# Designing a minibinder for a bacterial DUF1801 domain-containing protein

Target sequence: MSEYIAIFPAPVRAKLKKIRAIVRKNAPGALEKMSYGMPAYSLNGVLVYFNAFEKHIGIYIMPSAITHFQKEIAGYSTSKGTIRLPLEGRLPEGLIARIVRFRVKENAAKKNQSAASYHRAKKKARKSKV

Starting binder: SNEEDDIAIIARLWDISDDPKEMLKLVKRIVKRGVDPEELKKRLRKVYKKQFGDGSEDDEEELEEFMKLAEKLVKLLEEEMQ

Predicted structure:
């Protein structure tokens, strides 16, 4: 993580450090790692990724978060699951924090749903083989 | 897990596919992992459908657009591994 941040110019480093701090504060149980050279966080599955590019910082927040926050992020460039933050201007720290907290809750709920679906699928398969 | 890493690749491809410098950085990292390019392509297709697919016509078109990015990645991986 620190080595990744160190390769960028000082203004970009400051923004990356701030995003890292926001994620750590709002998802204190998340594992921090590098995934194919990109800062990655997992907590009950993929939480968020972020990466700095020449003209923007991309934060991968999943398509579900893009849909959930669509009014608040309407002024940003987005992809299927990424919000693109211009390197110019101020960082939307409050929005990032709310997105991270939403992702934590969503992952926790998905983990419970996936476990339940998996167990039901196993029971159904056993019955069909009788 | 491989799924988390594959989602990370998908996210990067959406952002960097038209940036040759960034694509080369991603390629070099994948090569270091020793991942088979054809196996990776198959996994990315499966993970994309699982995470983003609902079976609609729009999803099929979006999948095909994404798979063009995945093919570009595979070609670059094969070139770098030579």
């Amino acid at each position: 993580m620190s080595e990744y941040i160190a390769i960028f110019p000082a203004p970009v480093r400051a923004k990356l450090k701030k995003i890292r701090a926001i994620v750590r504060k709002n998802a204190p149980g998340a594992l921090e790692k590098m995934s194919y050279g990109m800062p990655a966080y997992s907590l009950n599955g993929v939480l968020v990724y972020f990466n700095a590019f020449e003209k923007h910082i991309g934060i991968y927040i999943m398509p579900s978060a893009i849909t959930h926050f669509q009014k608040e992020i309407a002024g940003y460039s987005t992809s299927k699951g990424t919000i693109r933050l211009p390197l110019e201007g101020r960082l939307p720290e409050g929005l990032i924090a709310r997105i991270v907290r939403f992702r934590v809750k969503e992952n926790a709920a998905k983990k419970n749903q996936s476990a339940a679906s998996y167990h039901r699928a196993k029971k159904k398969a056993r019955k069909s083989k009788v | 897990s491989n799924e988390e890493d594959d989602i990370a690749i998908i996210a990067r491809l959406w952002d960097i596919s038209d940036d040759p410098k960034e694509m080369l950085k991603l390629v070099k990292r994948i090569v270091k992992r020793g991942v088979d390019p054809e196996e990776l392509k198959k996994r990315l297709r499966k993970v994309y459908k699982k995470q983003f697919g609902d079976g609609s016509e729009d999803d099929e078109e979006e999948l095909e657009e994404f798979m063009k990015l995945a093919e570009k990645l595979v070609k670059l991986l094969e070139e770098e591994m030579q």

All structures and binding outcomes here come from computation, not from measurement.

## Round 1

Q: The binder's A8 touches target Y49, R12 target Y36 and M38, E22 target F53, and I30 target Y36. What does A8F/R12Y/E22L/I30F do?

A: Predicted binding is much weaker, with no reliable placement on the target. The added rings may crowd the interface, but no edit can be singled out.

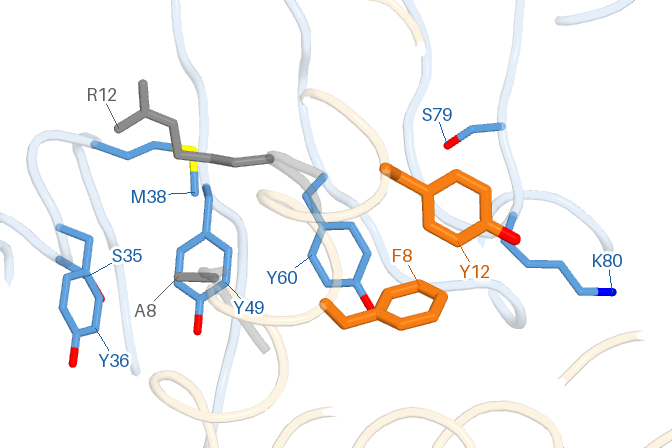
R12Y and A8F are overlaid on the earlier pose near target Y36, M38 and Y49, with old side chains gray, new ones orange and target residues blue. These views use one predicted model apiece and draw its polar contacts as dashes; a bond that most other predictions lack is treated as absent in the text.

## Round 2

Q: F52, in binder helix 3, rests against target P63. How does F52R fare?

A: The calculation strongly disfavors it and finds no dependable pose. A charged chain probably cannot replace a ring stacked against proline.

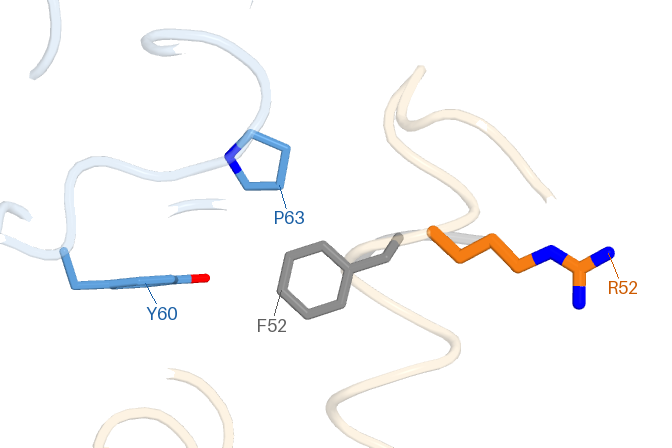
F52R is overlaid on the earlier pose beside target Y60 and P63.

## Round 3

Q: E4, in binder helix 1, forms a salt bridge with target K33 and touches V46 and Y49. What follows from E4S?

A: The predicted effect is strongly negative, and the binder's position becomes uncertain. Serine is probably too short to fill this site.

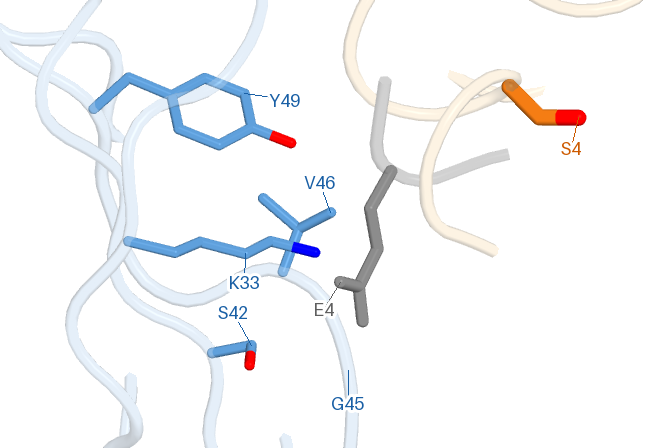
E4S is overlaid on the earlier pose near target K33, V46 and Y49.

## Round 4

Q: R12, in binder helix 1, hydrogen-bonds to the target's Y36 backbone and lies against M38. What about R12L?

A: Predicted binding is much stronger, making this the best design so far. Leucine gives up the hydrogen bond but keeps M38, while binder A8 gains a backbone hydrogen bond to target Y49 and binder W14 reaches target P63 and G81. A nonpolar side chain beside methionine may seat the helix better.

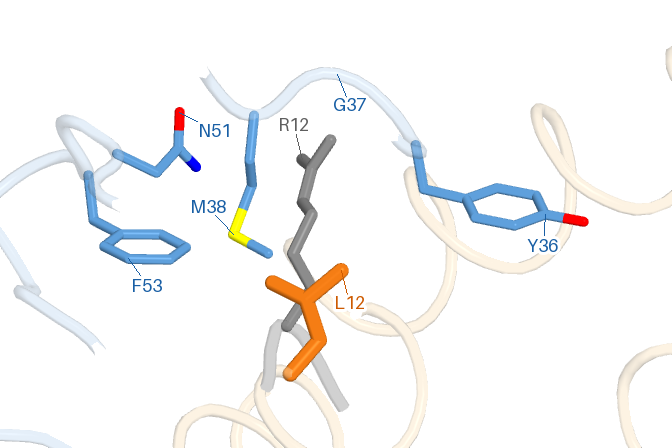
R12L is shown with target Y36, M38 and F53.

## Round 5

Q: The binder's L12 now leans on target M38. What happens with L12A?

A: It is heavily disfavored by the calculation. Alanine still meets M38, but the A8 hydrogen bond and W14's contact with target P63 disappear. Leucine's bulk seems to matter.

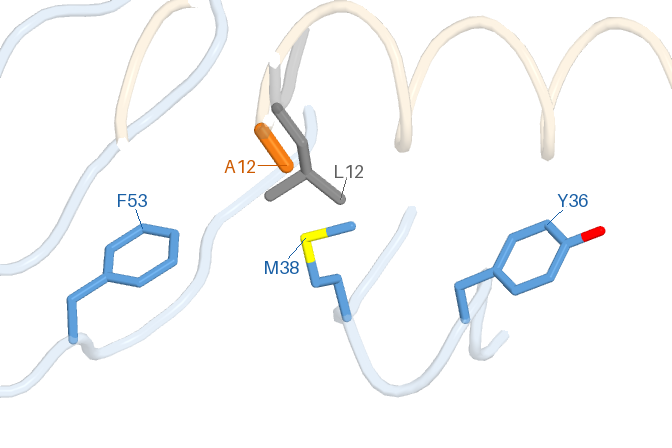
L12A is shown with target Y36, M38 and F53.

## Round 6

Q: W14, in binder helix 1, covers target Y60, P63, K80 and G81. How does W14L do?

A: Predicted binding is far weaker, and no trustworthy pose emerges. In this design, leucine probably leaves too much of that patch uncovered.

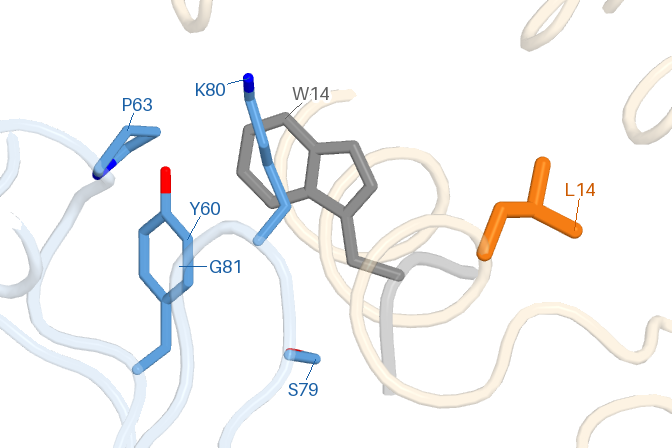
W14L is overlaid on the earlier pose near target Y60, P63, K80 and G81.

## Round 7

Q: V35, in a binder loop, only grazes target Y36. What does V35L change?

A: Predicted binding is essentially unchanged, so V35 stays. Leucine also just brushes Y36, suggesting a peripheral position.

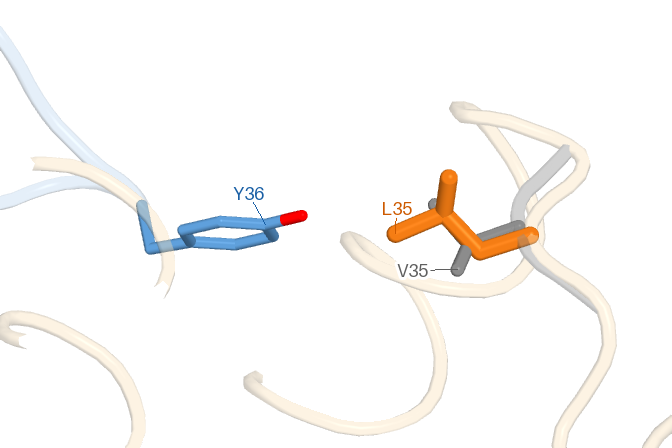
V35L is shown with target Y36.

## Round 8

Q: Binder E4 pairs with target K33, L12 touches target M38, and I9 and R33 touch target Y36. What comes of E4R/I9V/L12K/R33S?

A: The predicted effect is large and negative. R4 puts positive charge beside target K33, K12 restores the hydrogen bond to the target's Y36 backbone, and S33 scarcely reaches Y36. Charge repulsion and the loss of leucine are plausible causes, though neither is isolated.

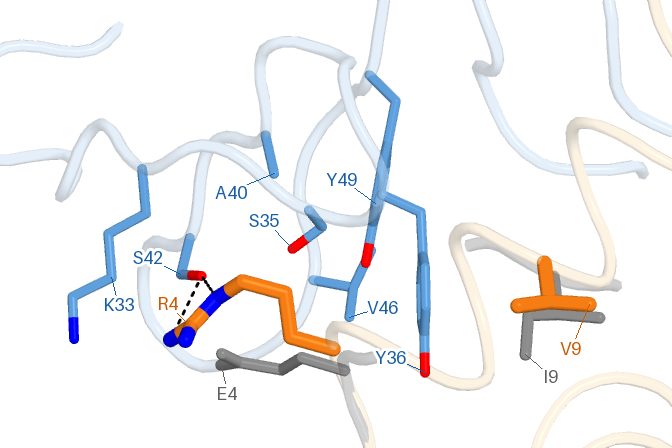
E4R and I9V are shown with target K33, Y36, A40 and Y49.

## Round 9

Q: E3, in binder helix 1, has no lasting contact with the target. How does E3M fare?

A: The calculation disfavors it sharply and cannot place the binder with confidence. The contacts do not explain why.

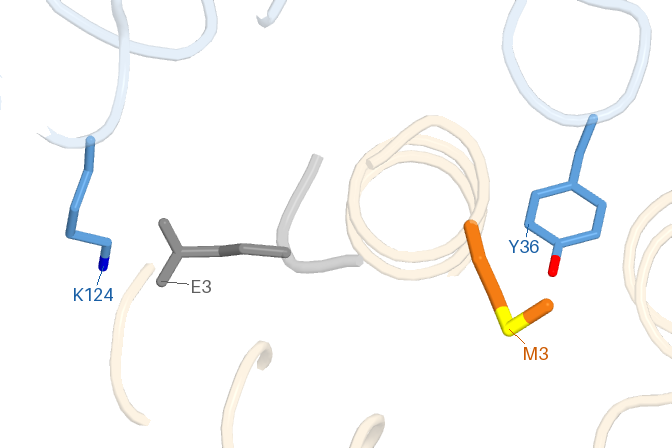
E3M is overlaid on the earlier pose with target Y36 and K124.

## Round 10

Q: Binder D15 forms a salt bridge with target R84, L26 and I30 touch target Y36, and V35 skims it. What does D15T/L26V/I30F/V35W do?

A: Predicted binding is much weaker, without a credible pose. Losing the salt bridge or crowding Y36 could each contribute.

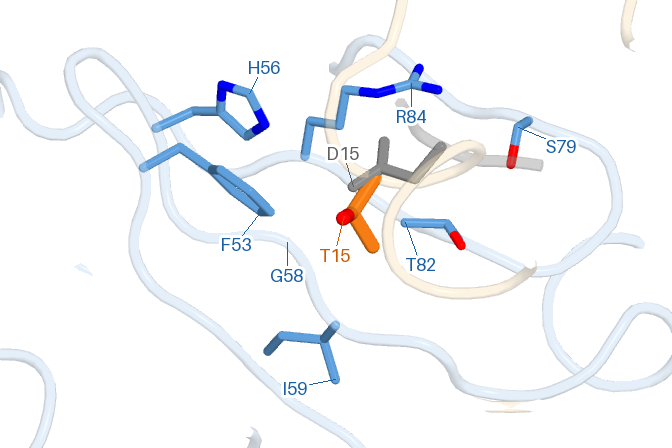
D15T is shown with target H56, T82 and R84.

## Round 11

Q: Binder E4 still pairs with target K33 and touches V46 and Y49. What about E4L?

A: The predicted effect is positive, and the edit joins R12L in the best design so far. Leucine nestles among target K33, A40, V46 and Y49, although binder W14 loses target P63 and G81. Nonpolar filling seems worth more here than the salt bridge.

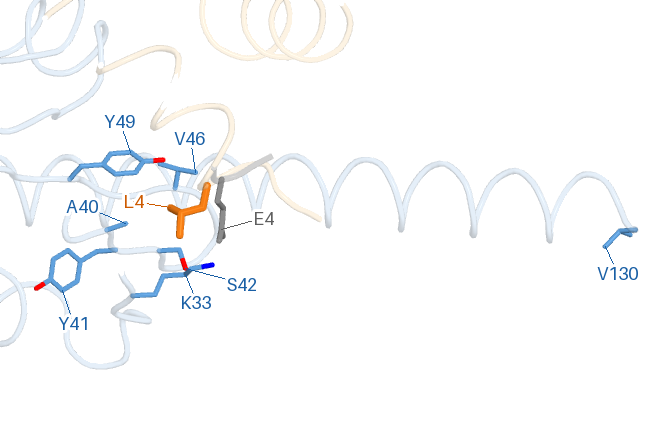
E4L is shown with target K33, A40, V46 and Y49.

## Round 12

Q: I7, in binder helix 1, sits against target V46 and Y49. What follows from I7L?

A: The calculation rates the two about equally, so I7 stays. Leucine, similar in size and chemistry, meets the same residues.

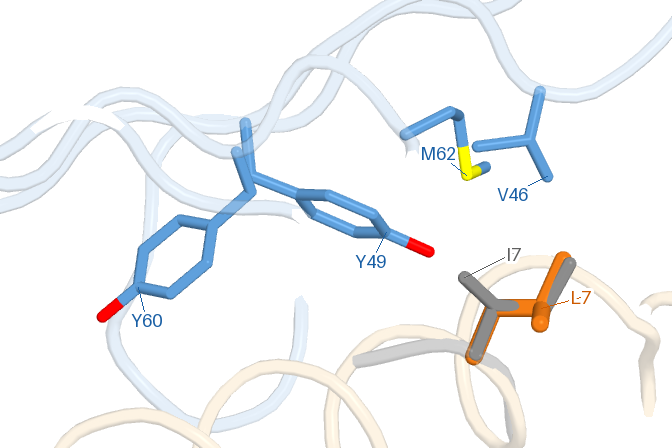
I7L is shown with target V46, Y49 and M62.

## Round 13

Q: Binder A11 touches target Y60, W14 target K80, and R29 target Y36 and G37, while loop residue D19 has no stable partner. How does A11Y/W14L/D19N/R29L do?

A: Predicted binding is stronger, and all four edits enter the best design so far. Y11 spans target Y49, Y60, M62 and G81 and hydrogen-bonds to the M62 backbone. L14 makes only glancing contact, N19 stays free, and L29 keeps target Y36. Binder D15 gains hydrogen bonds to target H56 and Y60.

W14L alone was disfavored in an earlier design, so Y11 may be taking over the tryptophan's role, but no variant separates these edits.

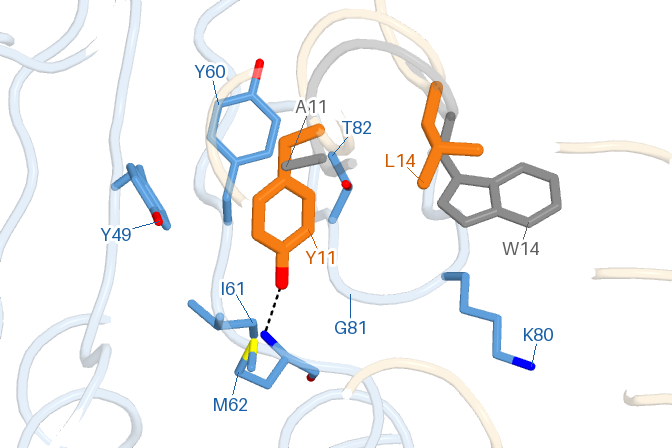
A11Y and W14L are shown with target Y49, Y60, M62 and K80.

## Round 14

Q: E22, in binder helix 2, lies against target F53. What does E22I do?

A: It is disfavored by the calculation. Isoleucine still touches F53, so the contacts offer no clear reason.

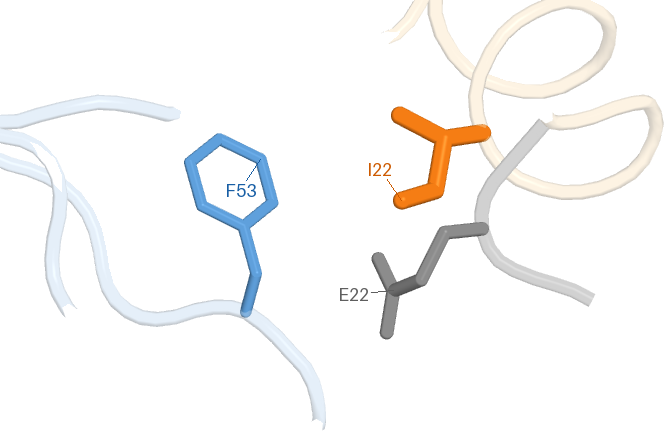
E22I is shown with target F53.

## Round 15

Q: At the same binder position beside target F53, how does E22A fare?

A: Predicted binding is weaker. Alanine falls short of the target, binder L12 loses F53, and binder D15 loses its hydrogen bond to target H56. Together with E22I, this suggests that glutamate's length and polarity may both help.

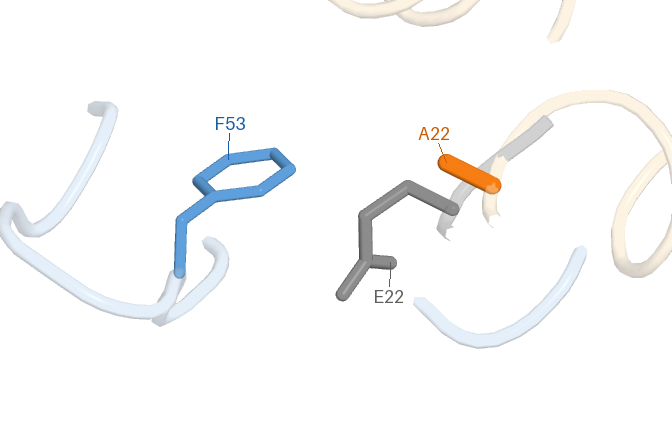
E22A is shown with target F53.

## Round 16

Q: Binder A8 touches target S35, Y36 and Y49, L26 and L29 touch target Y36, and F52 meets target P63 and K80. What comes of A8V/L26I/L29R/F52R?

A: The predicted effect is negative. R29 hydrogen-bonds to the target's Y36 backbone, but R52 hardly reaches P63, and binder L4 and I7 lose target Y49. F52R is a suspect, given round 2, and valine may also nudge helix 1 away.

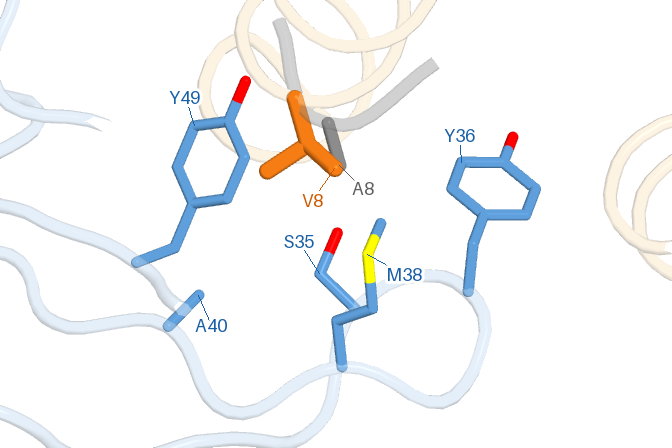
A8V is shown with target S35, Y36 and Y49.

## Round 17

Q: Binder L4 contacts target K33, A40, V46 and Y49, D5 bonds to target S35, D15 to target H56, Y60 and R84, and L29 touches target Y36. What about L4K/D5E/D15G/L29A?

A: Predicted binding is far weaker. E5 and A29 keep their partners, but K4 retains only V46 and Y49, and G15 loses the hydrogen bonds and salt bridge. Those losses probably contribute, and glycine may also loosen the helix.

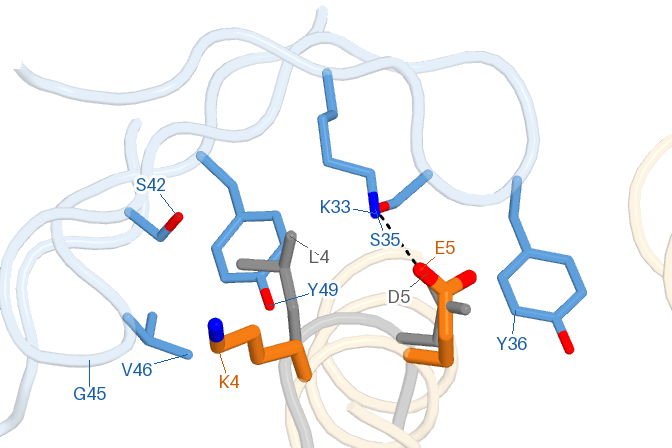
L4K and D5E are shown with target K33, S35, Y36 and V46.

## Round 18

Q: Binder I7 still rests on target V46 and Y49. What does I7F do?

A: The calculation favors it, and the edit is kept. Phenylalanine holds both partners and extends to target M62, which binder Y11 and Q51 no longer lie against. The ring probably spans this nonpolar surface better than isoleucine or leucine.

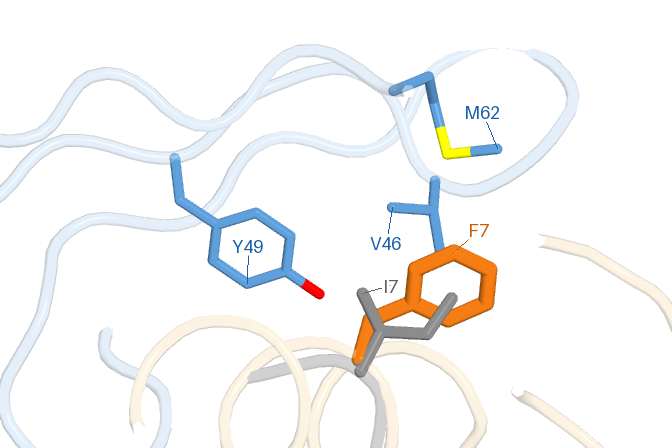
I7F is shown with target V46, Y49 and M62.

## What this target wants

The overall best design carries E4L/I7F/A11Y/R12L/W14L/D19N/R29L. Its modelled interface is confident, and its predicted binding is much stronger than the starting binder's.

Final binder: SNELDDFAIIYLLLDISDNPKEMLKLVKLIVKRGVDPEELKKRLRKVYKKQFGDGSEDDEEELEEFMKLAEKLVKLLEEEMQ

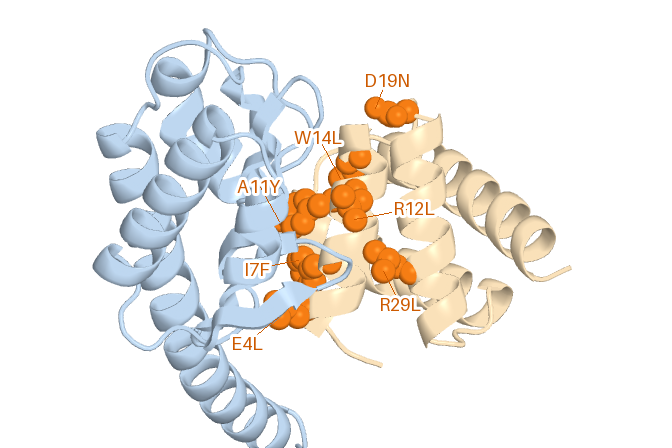
The final complex shows the target in pale blue, the binder in pale orange and side chains changed from the start as orange spheres.

The predictions favor an interface carried by nonpolar side chains on binder helix 1: leucine at 4 against target K33, V46 and Y49, phenylalanine at 7 reaching target M62, and leucine at 12 on target M38. These have support from single edits. Tyrosine at 11 beside target Y60, and aspartate at 15 facing target H56 and R84, also look valuable, though they were changed only in combinations.

Beyond that helix, the predictions favor keeping binder E22 by target F53 and binder F52 on target P63. Helix 2 covers target Y36, largely with nonpolar side chains.

They argue against small residues at binder positions 4 and 12, methionine at 3, arginine at 52, and shrinking W14 on its own. Less certainly, they also discourage positive charge at 4 or 12 and anything larger than alanine at 8.